# Minibinder variants against a bacterial ArsR/SmtB family transcription factor

The target is a bacterial metalloregulator of the ArsR/SmtB transcription factor family.

Target sequence: MIDQELLQQTVRCLKALSHPTRLGILCLLRDGEKTVCELQERLGCTQSNISQHLSIMRDRNVLTTRKESNQVFYDVKNPELFRVLDVIREVYCDFQAA

Starting binder sequence: SKEEVEKDLELMREYAEALIDFIRTLMEGEYEELQKEVDELENWADDIIADYKGGKISAEEAIELLMKVADELLKVLEKVREAKQ

The two are predicted to dock like this:
Amino acid sequence: MIDQELLQQTVRCLKALSHPTRLGILCLLRDGEKTVCELQERLGCTQSNISQHLSIMRDRNVLTTRKESNQVFYDVKNPELFRVLDVIREVYCDFQAA
Amino acid sequence: SKEEVEKDLELMREYAEALIDFIRTLMEGEYEELQKEVDELENWADDIIADYKGGKISAEEAIELLMKVADELLKVLEKVREAKQ
């Protein structure tokens, strides 16, 4: 039987991740939270570009934020939603490392 | 109810579609055999929806078949991972 809420959240996540930059963000967050600067440096894109993608992912409940001092840290919001996506992240991260 | 099953079917259809798009995003480049597998699975999903709309199968049957399509798409995703090693 289908868990409608879980499947809806999974579809939302997949749609948010159907972009190379957003997939790269997810890959980099696999091993812990990161700031915008850390993500920008690793992905090699502009701060405004990555901030736009981060906003999309947060608004769609893929990412959450934590503030500490003058920095905002981004992380994956709900790890239980990523059970199916853990395989996807492993495949994507191997691709991105190439 | 019938309305709930129809919503489940639409959600299952969206899931299969999202998986296909995601896998194609990852396969940008050379993986012709895997691309053919995804193409065949997409055709299968399209056929299931056509059979449902044509009255050949129920919404419940279409959901079950689309779940099988999704399972096969996840296997293709794993093959993509193996091919990249």

All structures and outcomes here are computed predictions about the binding interface, not measurements.

1. What is the net effect on binding when the starting binder takes the mutation L11V? Prediction: No appreciable effect. In the binder's first helix, leucine lies against target Q4, L7 and Q8, and valine reaches the same residues. A shorter hydrophobic side chain appears sufficient. The starting sequence remains the working design.

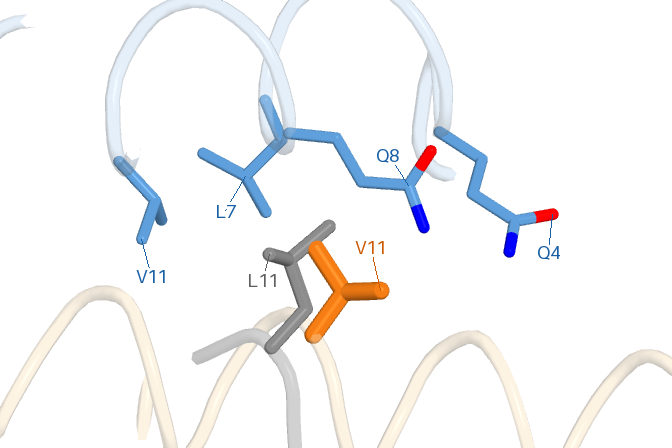
L11V beside target Q4, L7, Q8 and V11, with the old side chain gray, the new one orange and target residues blue. Throughout, dashed lines are the polar contacts of just the one model drawn; some don't hold up in repeat predictions, and the text doesn't count them.

2. What does E14K do to binding? Prediction: It leaves binding about the same. Glutamate and lysine both only graze target V11 from the first helix, which probably explains why reversing the charge matters so little. The working design keeps E14.

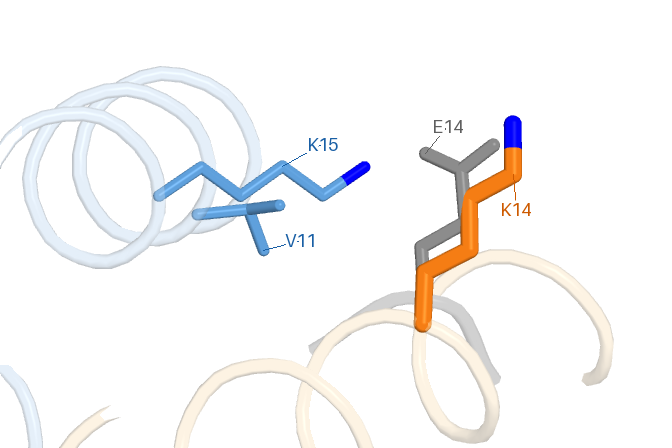
E14K with target V11 and K15.

3. Is the K84A variant worth pursuing for binding? Prediction: Yes, it binds much better. Lysine in the binder's third helix rests on target F95, whereas alanine sits against V91. Elsewhere, binder T25 gains contact with target L23, binder L26 meets target I88, and the backbone of binder F22 hydrogen-bonds to target S18. Binder L26 and R81 give up target Y92 and V91, respectively. The small side chain may let the whole binder settle more snugly. K84A enters the working design.

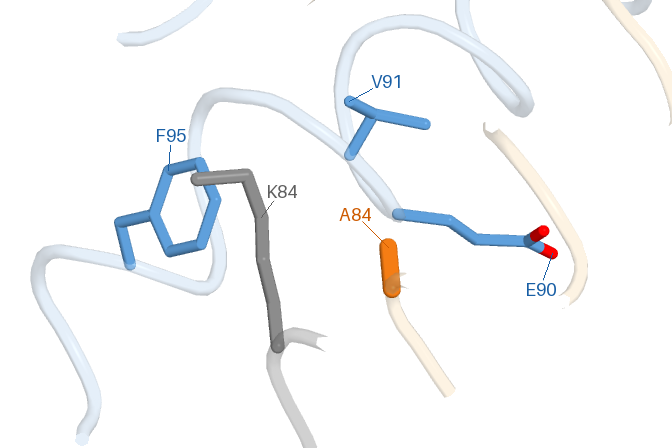
K84A with target E90, V91 and F95.

4. Is A18M bad news for binding? Prediction: Yes, binding suffers greatly. Alanine in the first helix fits against target L14. Methionine instead meets target V87 and I88, and the binder sits differently on the target. The original arrangement probably has no room for a long side chain, even a hydrophobic one. The working design keeps A18.

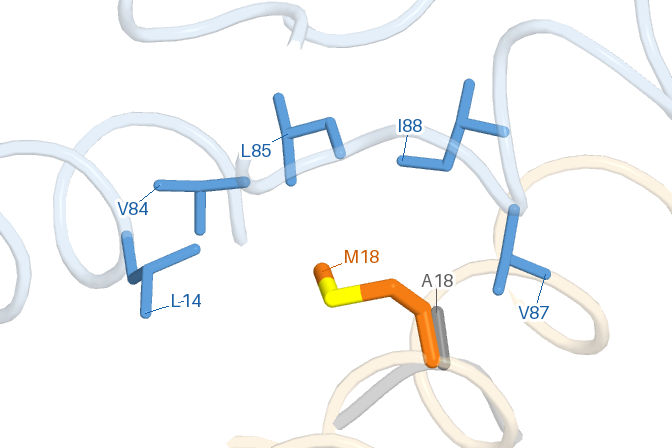
A18M with target L14, V84, L85, V87 and I88, the old binder overlaid on the new pose.

5. How is the binding outcome of F22Y best described? Prediction: Severely impaired binding. Phenylalanine in the first helix nestles among target L14, L17 and I88. Tyrosine keeps these neighbours and adds target L23, but the backbone hydrogen bond to target S18 disappears. Binder L26 and V80 also leave target V91, and binder E28 loses its hydrogen bond to target Y92. The added hydroxyl may fit poorly in this nonpolar patch. The binder retains F22.

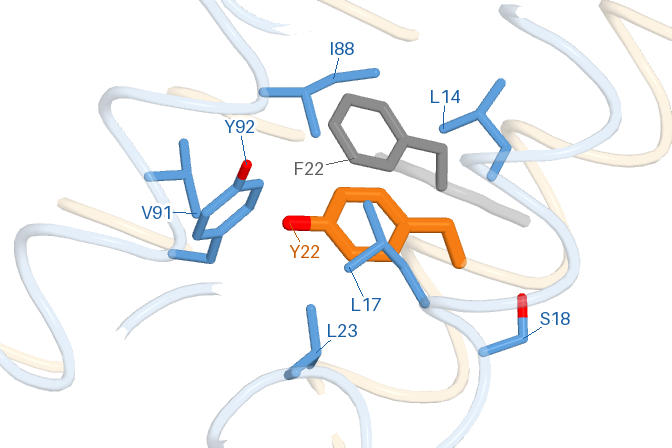
F22Y with target L14, L17, S18, L23, I88, V91 and Y92.

6. Does L26Q weaken binding? Prediction: Yes, by a large margin. Leucine in the first helix covers target I88 and V91. With glutamine, the binder cannot be placed reliably, so its new contacts are unknown. A polar amide is plausibly a poor partner for these hydrophobic side chains. The working design keeps L26.

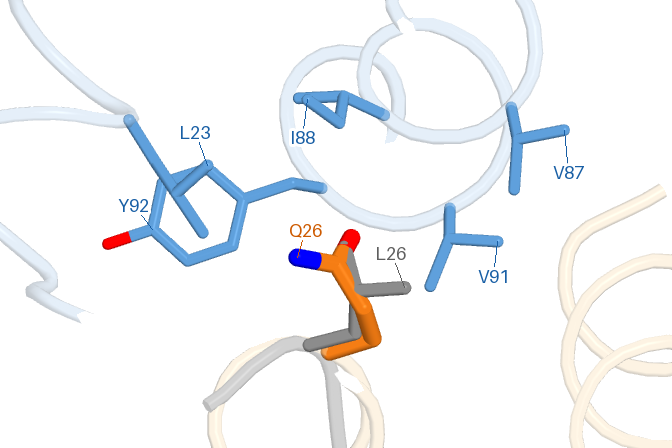
L26Q overlaid on the earlier design's pose, with target L23, V87, I88, V91 and Y92.

7. What is the net effect of F22L on binding? Prediction: A net loss. Leucine preserves contact with target L17 and the backbone hydrogen bond to S18, but no longer reaches L14 or I88. Binder T25, L26 and E28 also lose links to target L23, V91 and Y92, respectively. Hydrophobic character seems insufficient without the breadth of the phenyl ring. The mutation is set aside.

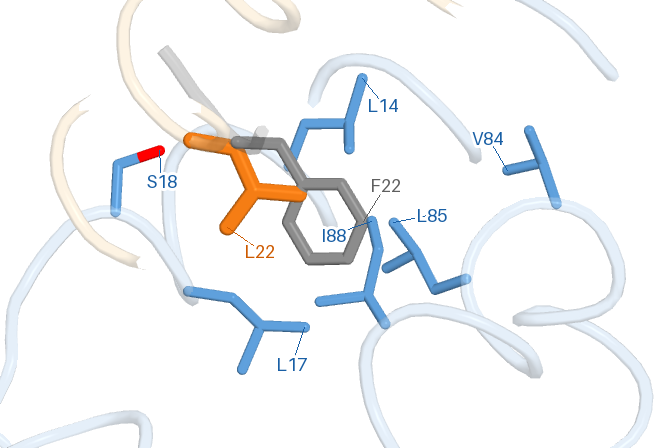
F22L with target L14, L17, S18, V84, L85 and I88.

8. What does A84M do to binding? Prediction: It impairs binding. Methionine touches target V91 as alanine does, yet binder L26 separates from target I88, and binder E28 loses both its packing and its hydrogen bond with target Y92. Extra bulk on the third helix may disturb the fit nearby. The working design keeps A84.

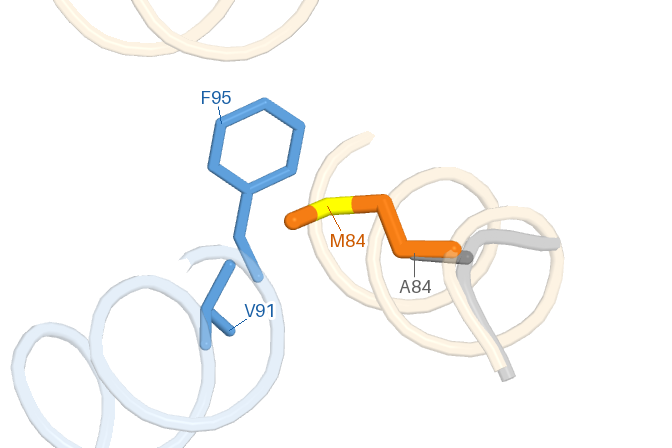
A84M with target V91 and F95, the old binder overlaid on the new pose.

9. Is the D8K variant worth pursuing? Prediction: Not for binding, which is essentially unchanged. Aspartate in the first helix touches target I2 and hydrogen-bonds to Q4, while lysine simply leans on Q4. Binder Y15 also loses contact with target T10, and binder Q85 its hydrogen bond to target E90. These interactions appear dispensable in this variant. The binder retains D8.

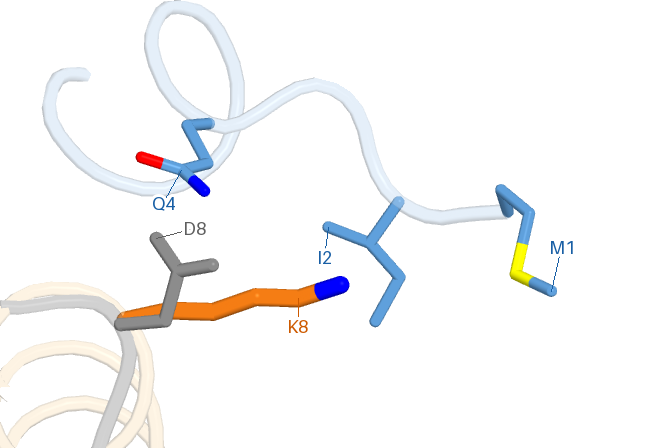
D8K with target M1, I2 and Q4.

10. Is K7L bad news for binding? Prediction: No, it is neutral. Either side chain at this first-helix position merely brushes target Q4, so leucine probably finds little surface to bury. The working design keeps K7.

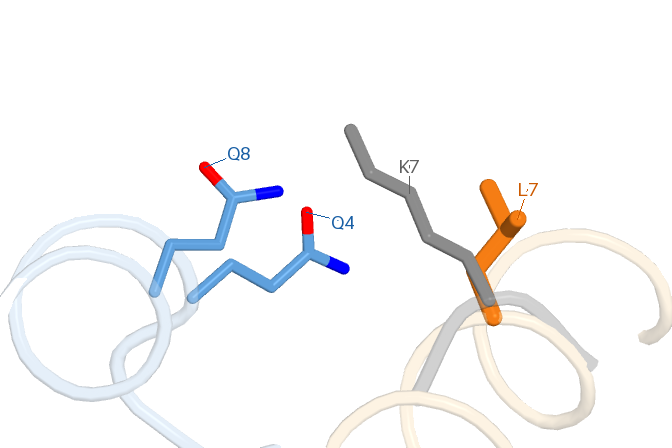
K7L with target Q4 and Q8.

11. How is the binding outcome of Y15M best described? Prediction: Greatly impaired binding. Tyrosine in the first helix spans target L7, T10, V11 and L14, while methionine reaches only L7 and V11. Contacts shift elsewhere too: binder L26 trades target I88 for Y92, and target L23 meets binder F22 instead of T25. A flexible chain apparently cannot replace the broad ring on this target helix. The binder retains Y15.

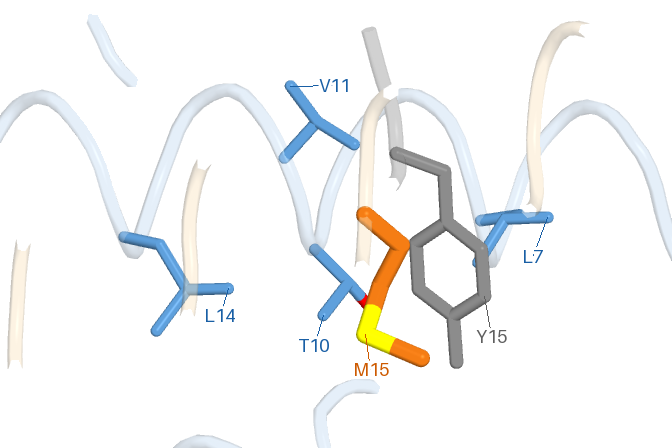
Y15M with target L7, T10, V11 and L14.

12. Does D21H weaken binding? Prediction: Yes, it does. Aspartate and histidine each make only glancing contact with target S18 from the first helix. Binder T25 loses its contact with target L23, but the contacts at the mutated position do not explain the result. The working design keeps D21.

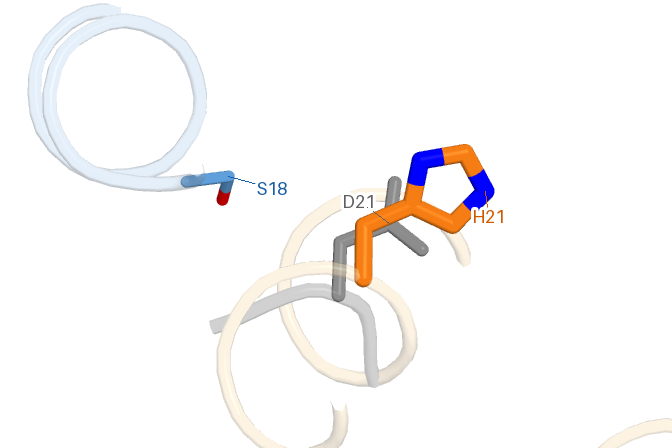
D21H with target S18.

13. What is the net effect of A84E on binding? Prediction: A net loss. Glutamate rests on target F95 instead of V91, as the original lysine does. Binder R81 regains target V91, but binder L26 leaves target I88 and V91, and binder E28 loses its hydrogen bond to target Y92. Since positive, neutral and negative long side chains all trail alanine, size is the likely common cause. A84 stays in the binder.

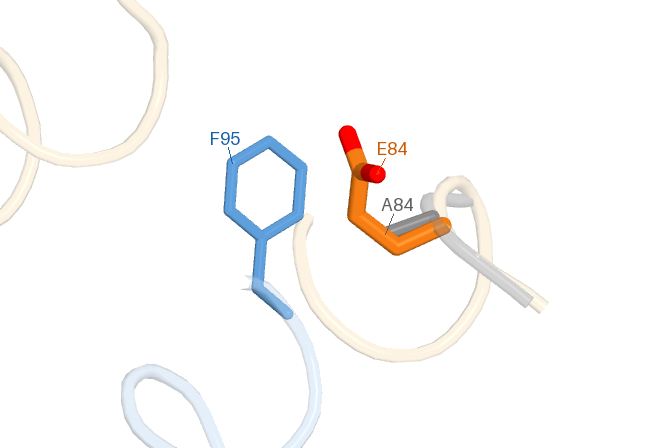
A84E with target F95, the old binder overlaid on the new pose.

14. What does E30R do to binding? Prediction: It enhances binding. Glutamate, in the loop after the binder's first helix, has no lasting contact with the target. Arginine lies against target F95 and hydrogen-bonds to the backbone of V91. Its length and its hydrogen-donating guanidinium group probably suit a site offering both an aromatic ring and a backbone carbonyl. E30R joins K84A in the working design.

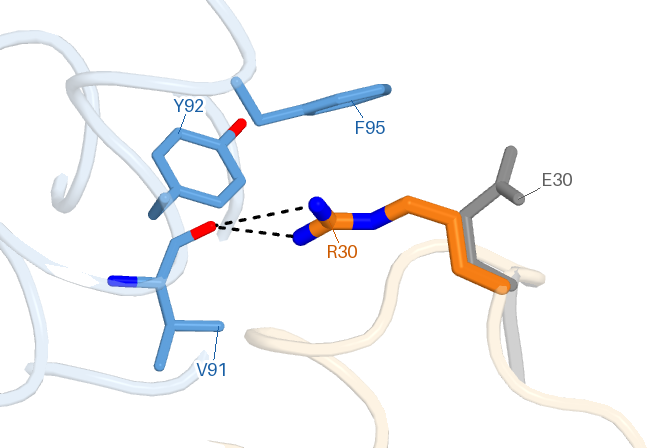
E30R with target V91, Y92 and F95.

15. Is the T25N variant worth pursuing for binding? Prediction: No, it binds much worse. Threonine in the first helix fits against target S18, H19, P20 and L23, where a loop meets a helix. Asparagine keeps only S18. Among other changes, binder L26 leaves target I88, and binder R30 loses its hydrogen bond to target V91. Threonine's compact branch and methyl group may fill this corner better than an amide does. The binder retains T25.

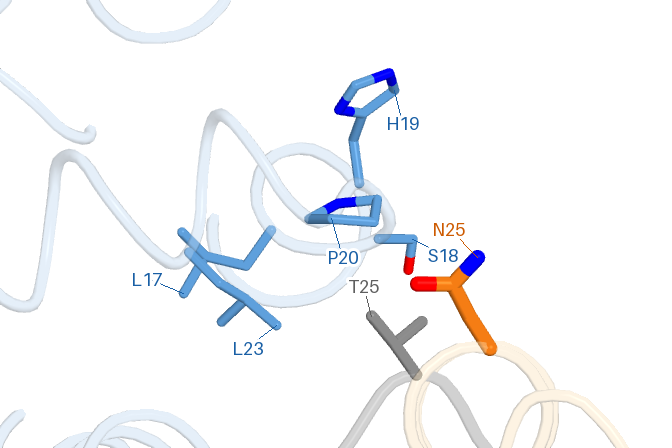
T25N with target L17, S18, H19, P20 and L23.

16. Is L26I bad news for binding? Prediction: No, binding stays about level. Isoleucine keeps leucine's contact with target V91, though not with I88. Set beside the glutamine variant, this suggests that being hydrophobic matters more here than exact shape. The working design keeps L26.

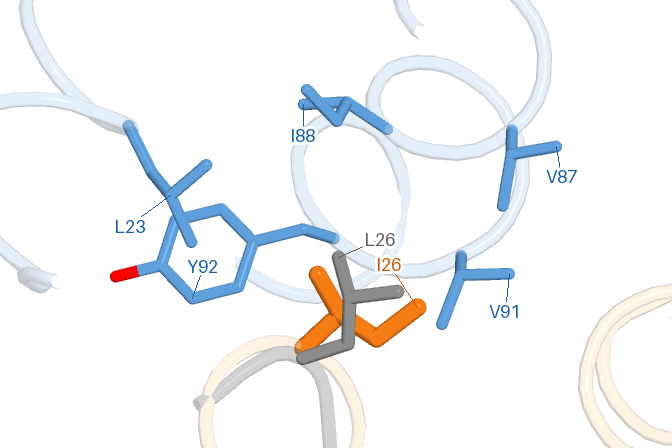
L26I with target L23, V87, I88, V91 and Y92.

17. How is the binding outcome of F22S best described? Prediction: Sharply impaired binding. Serine hydrogen-bonds to the backbone of target L14 but gives up the ring's packing against L14, L17 and I88. Binder R30 also loses its hydrogen bond to target V91. New contacts, such as binder Y31 with target F95, apparently cannot make up for the vacated hydrophobic patch. The binder retains F22.

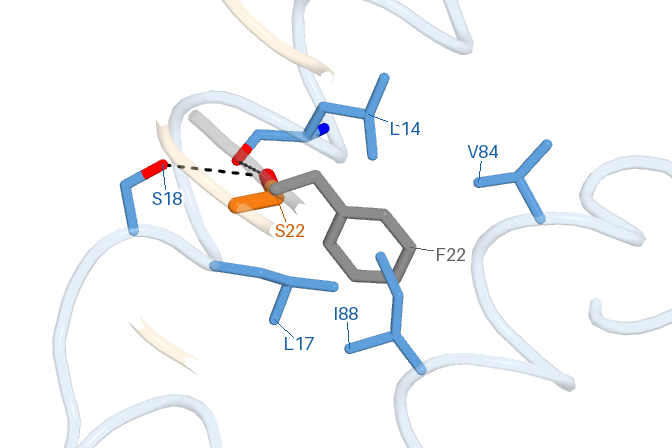
F22S with target L14, L17, S18, V84 and I88.

18. Does R30L weaken binding? Prediction: Yes, it does. Leucine in the binder's loop still lies against target F95, but its side chain cannot hydrogen-bond to the backbone of V91. This suggests that arginine's advantage depends on that bond and not on packing alone. The working design keeps R30.

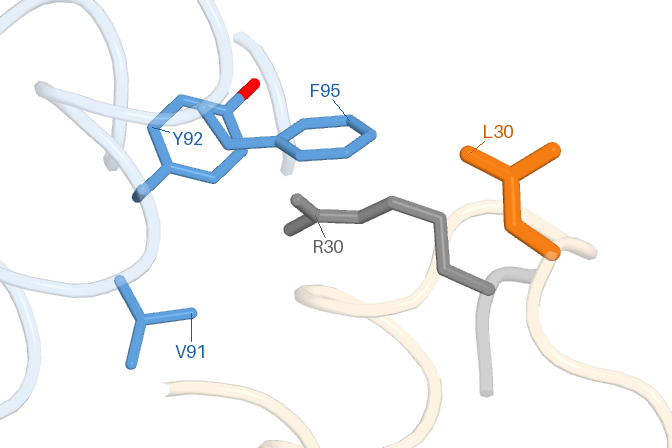
R30L with target V91, Y92 and F95.

The best design overall carries K84A and E30R. It is predicted to bind far better than the start, and its interface is modelled with confidence.

Final binder sequence: SKEEVEKDLELMREYAEALIDFIRTLMEGRYEELQKEVDELENWADDIIADYKGGKISAEEAIELLMKVADELLKVLEKVREAAQ

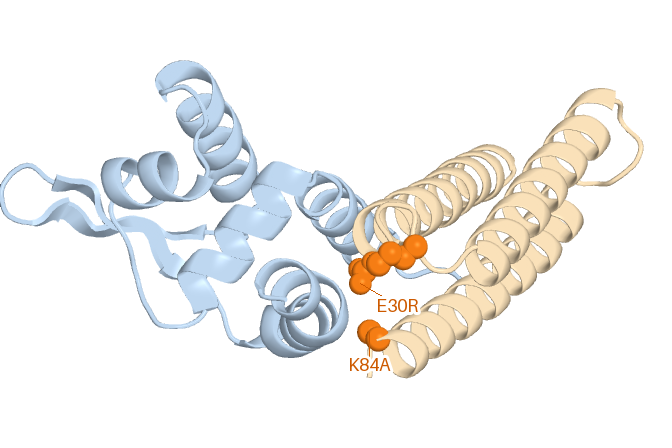
The final complex, with the target pale blue, the binder pale orange and side chains that differ from the start as orange spheres.

Against this target, the predictions favor a helix that closely fits the hydrophobic surface formed by target L7, V11, L14, L17, L23, I88 and V91. On the binder, that means a broad ring at Y15, a small side chain at A18, a plain phenyl ring at F22, a compact branched residue at T25, and leucine or isoleucine at position 26. Beyond that helix, they favor alanine at binder position 84, against target V91, and arginine at binder position 30, where it reaches both target F95 and the V91 backbone.

Binder positions 7, 8, 11 and 14 tolerate the mutations tried, with no predicted gain. The predictions argue against long side chains at binder positions 18 and 84, polar amides at 25 and 26, methionine at 15, histidine at 21, a smaller or hydroxyl-bearing residue at 22, and loss of the hydrogen-bond donor at 30.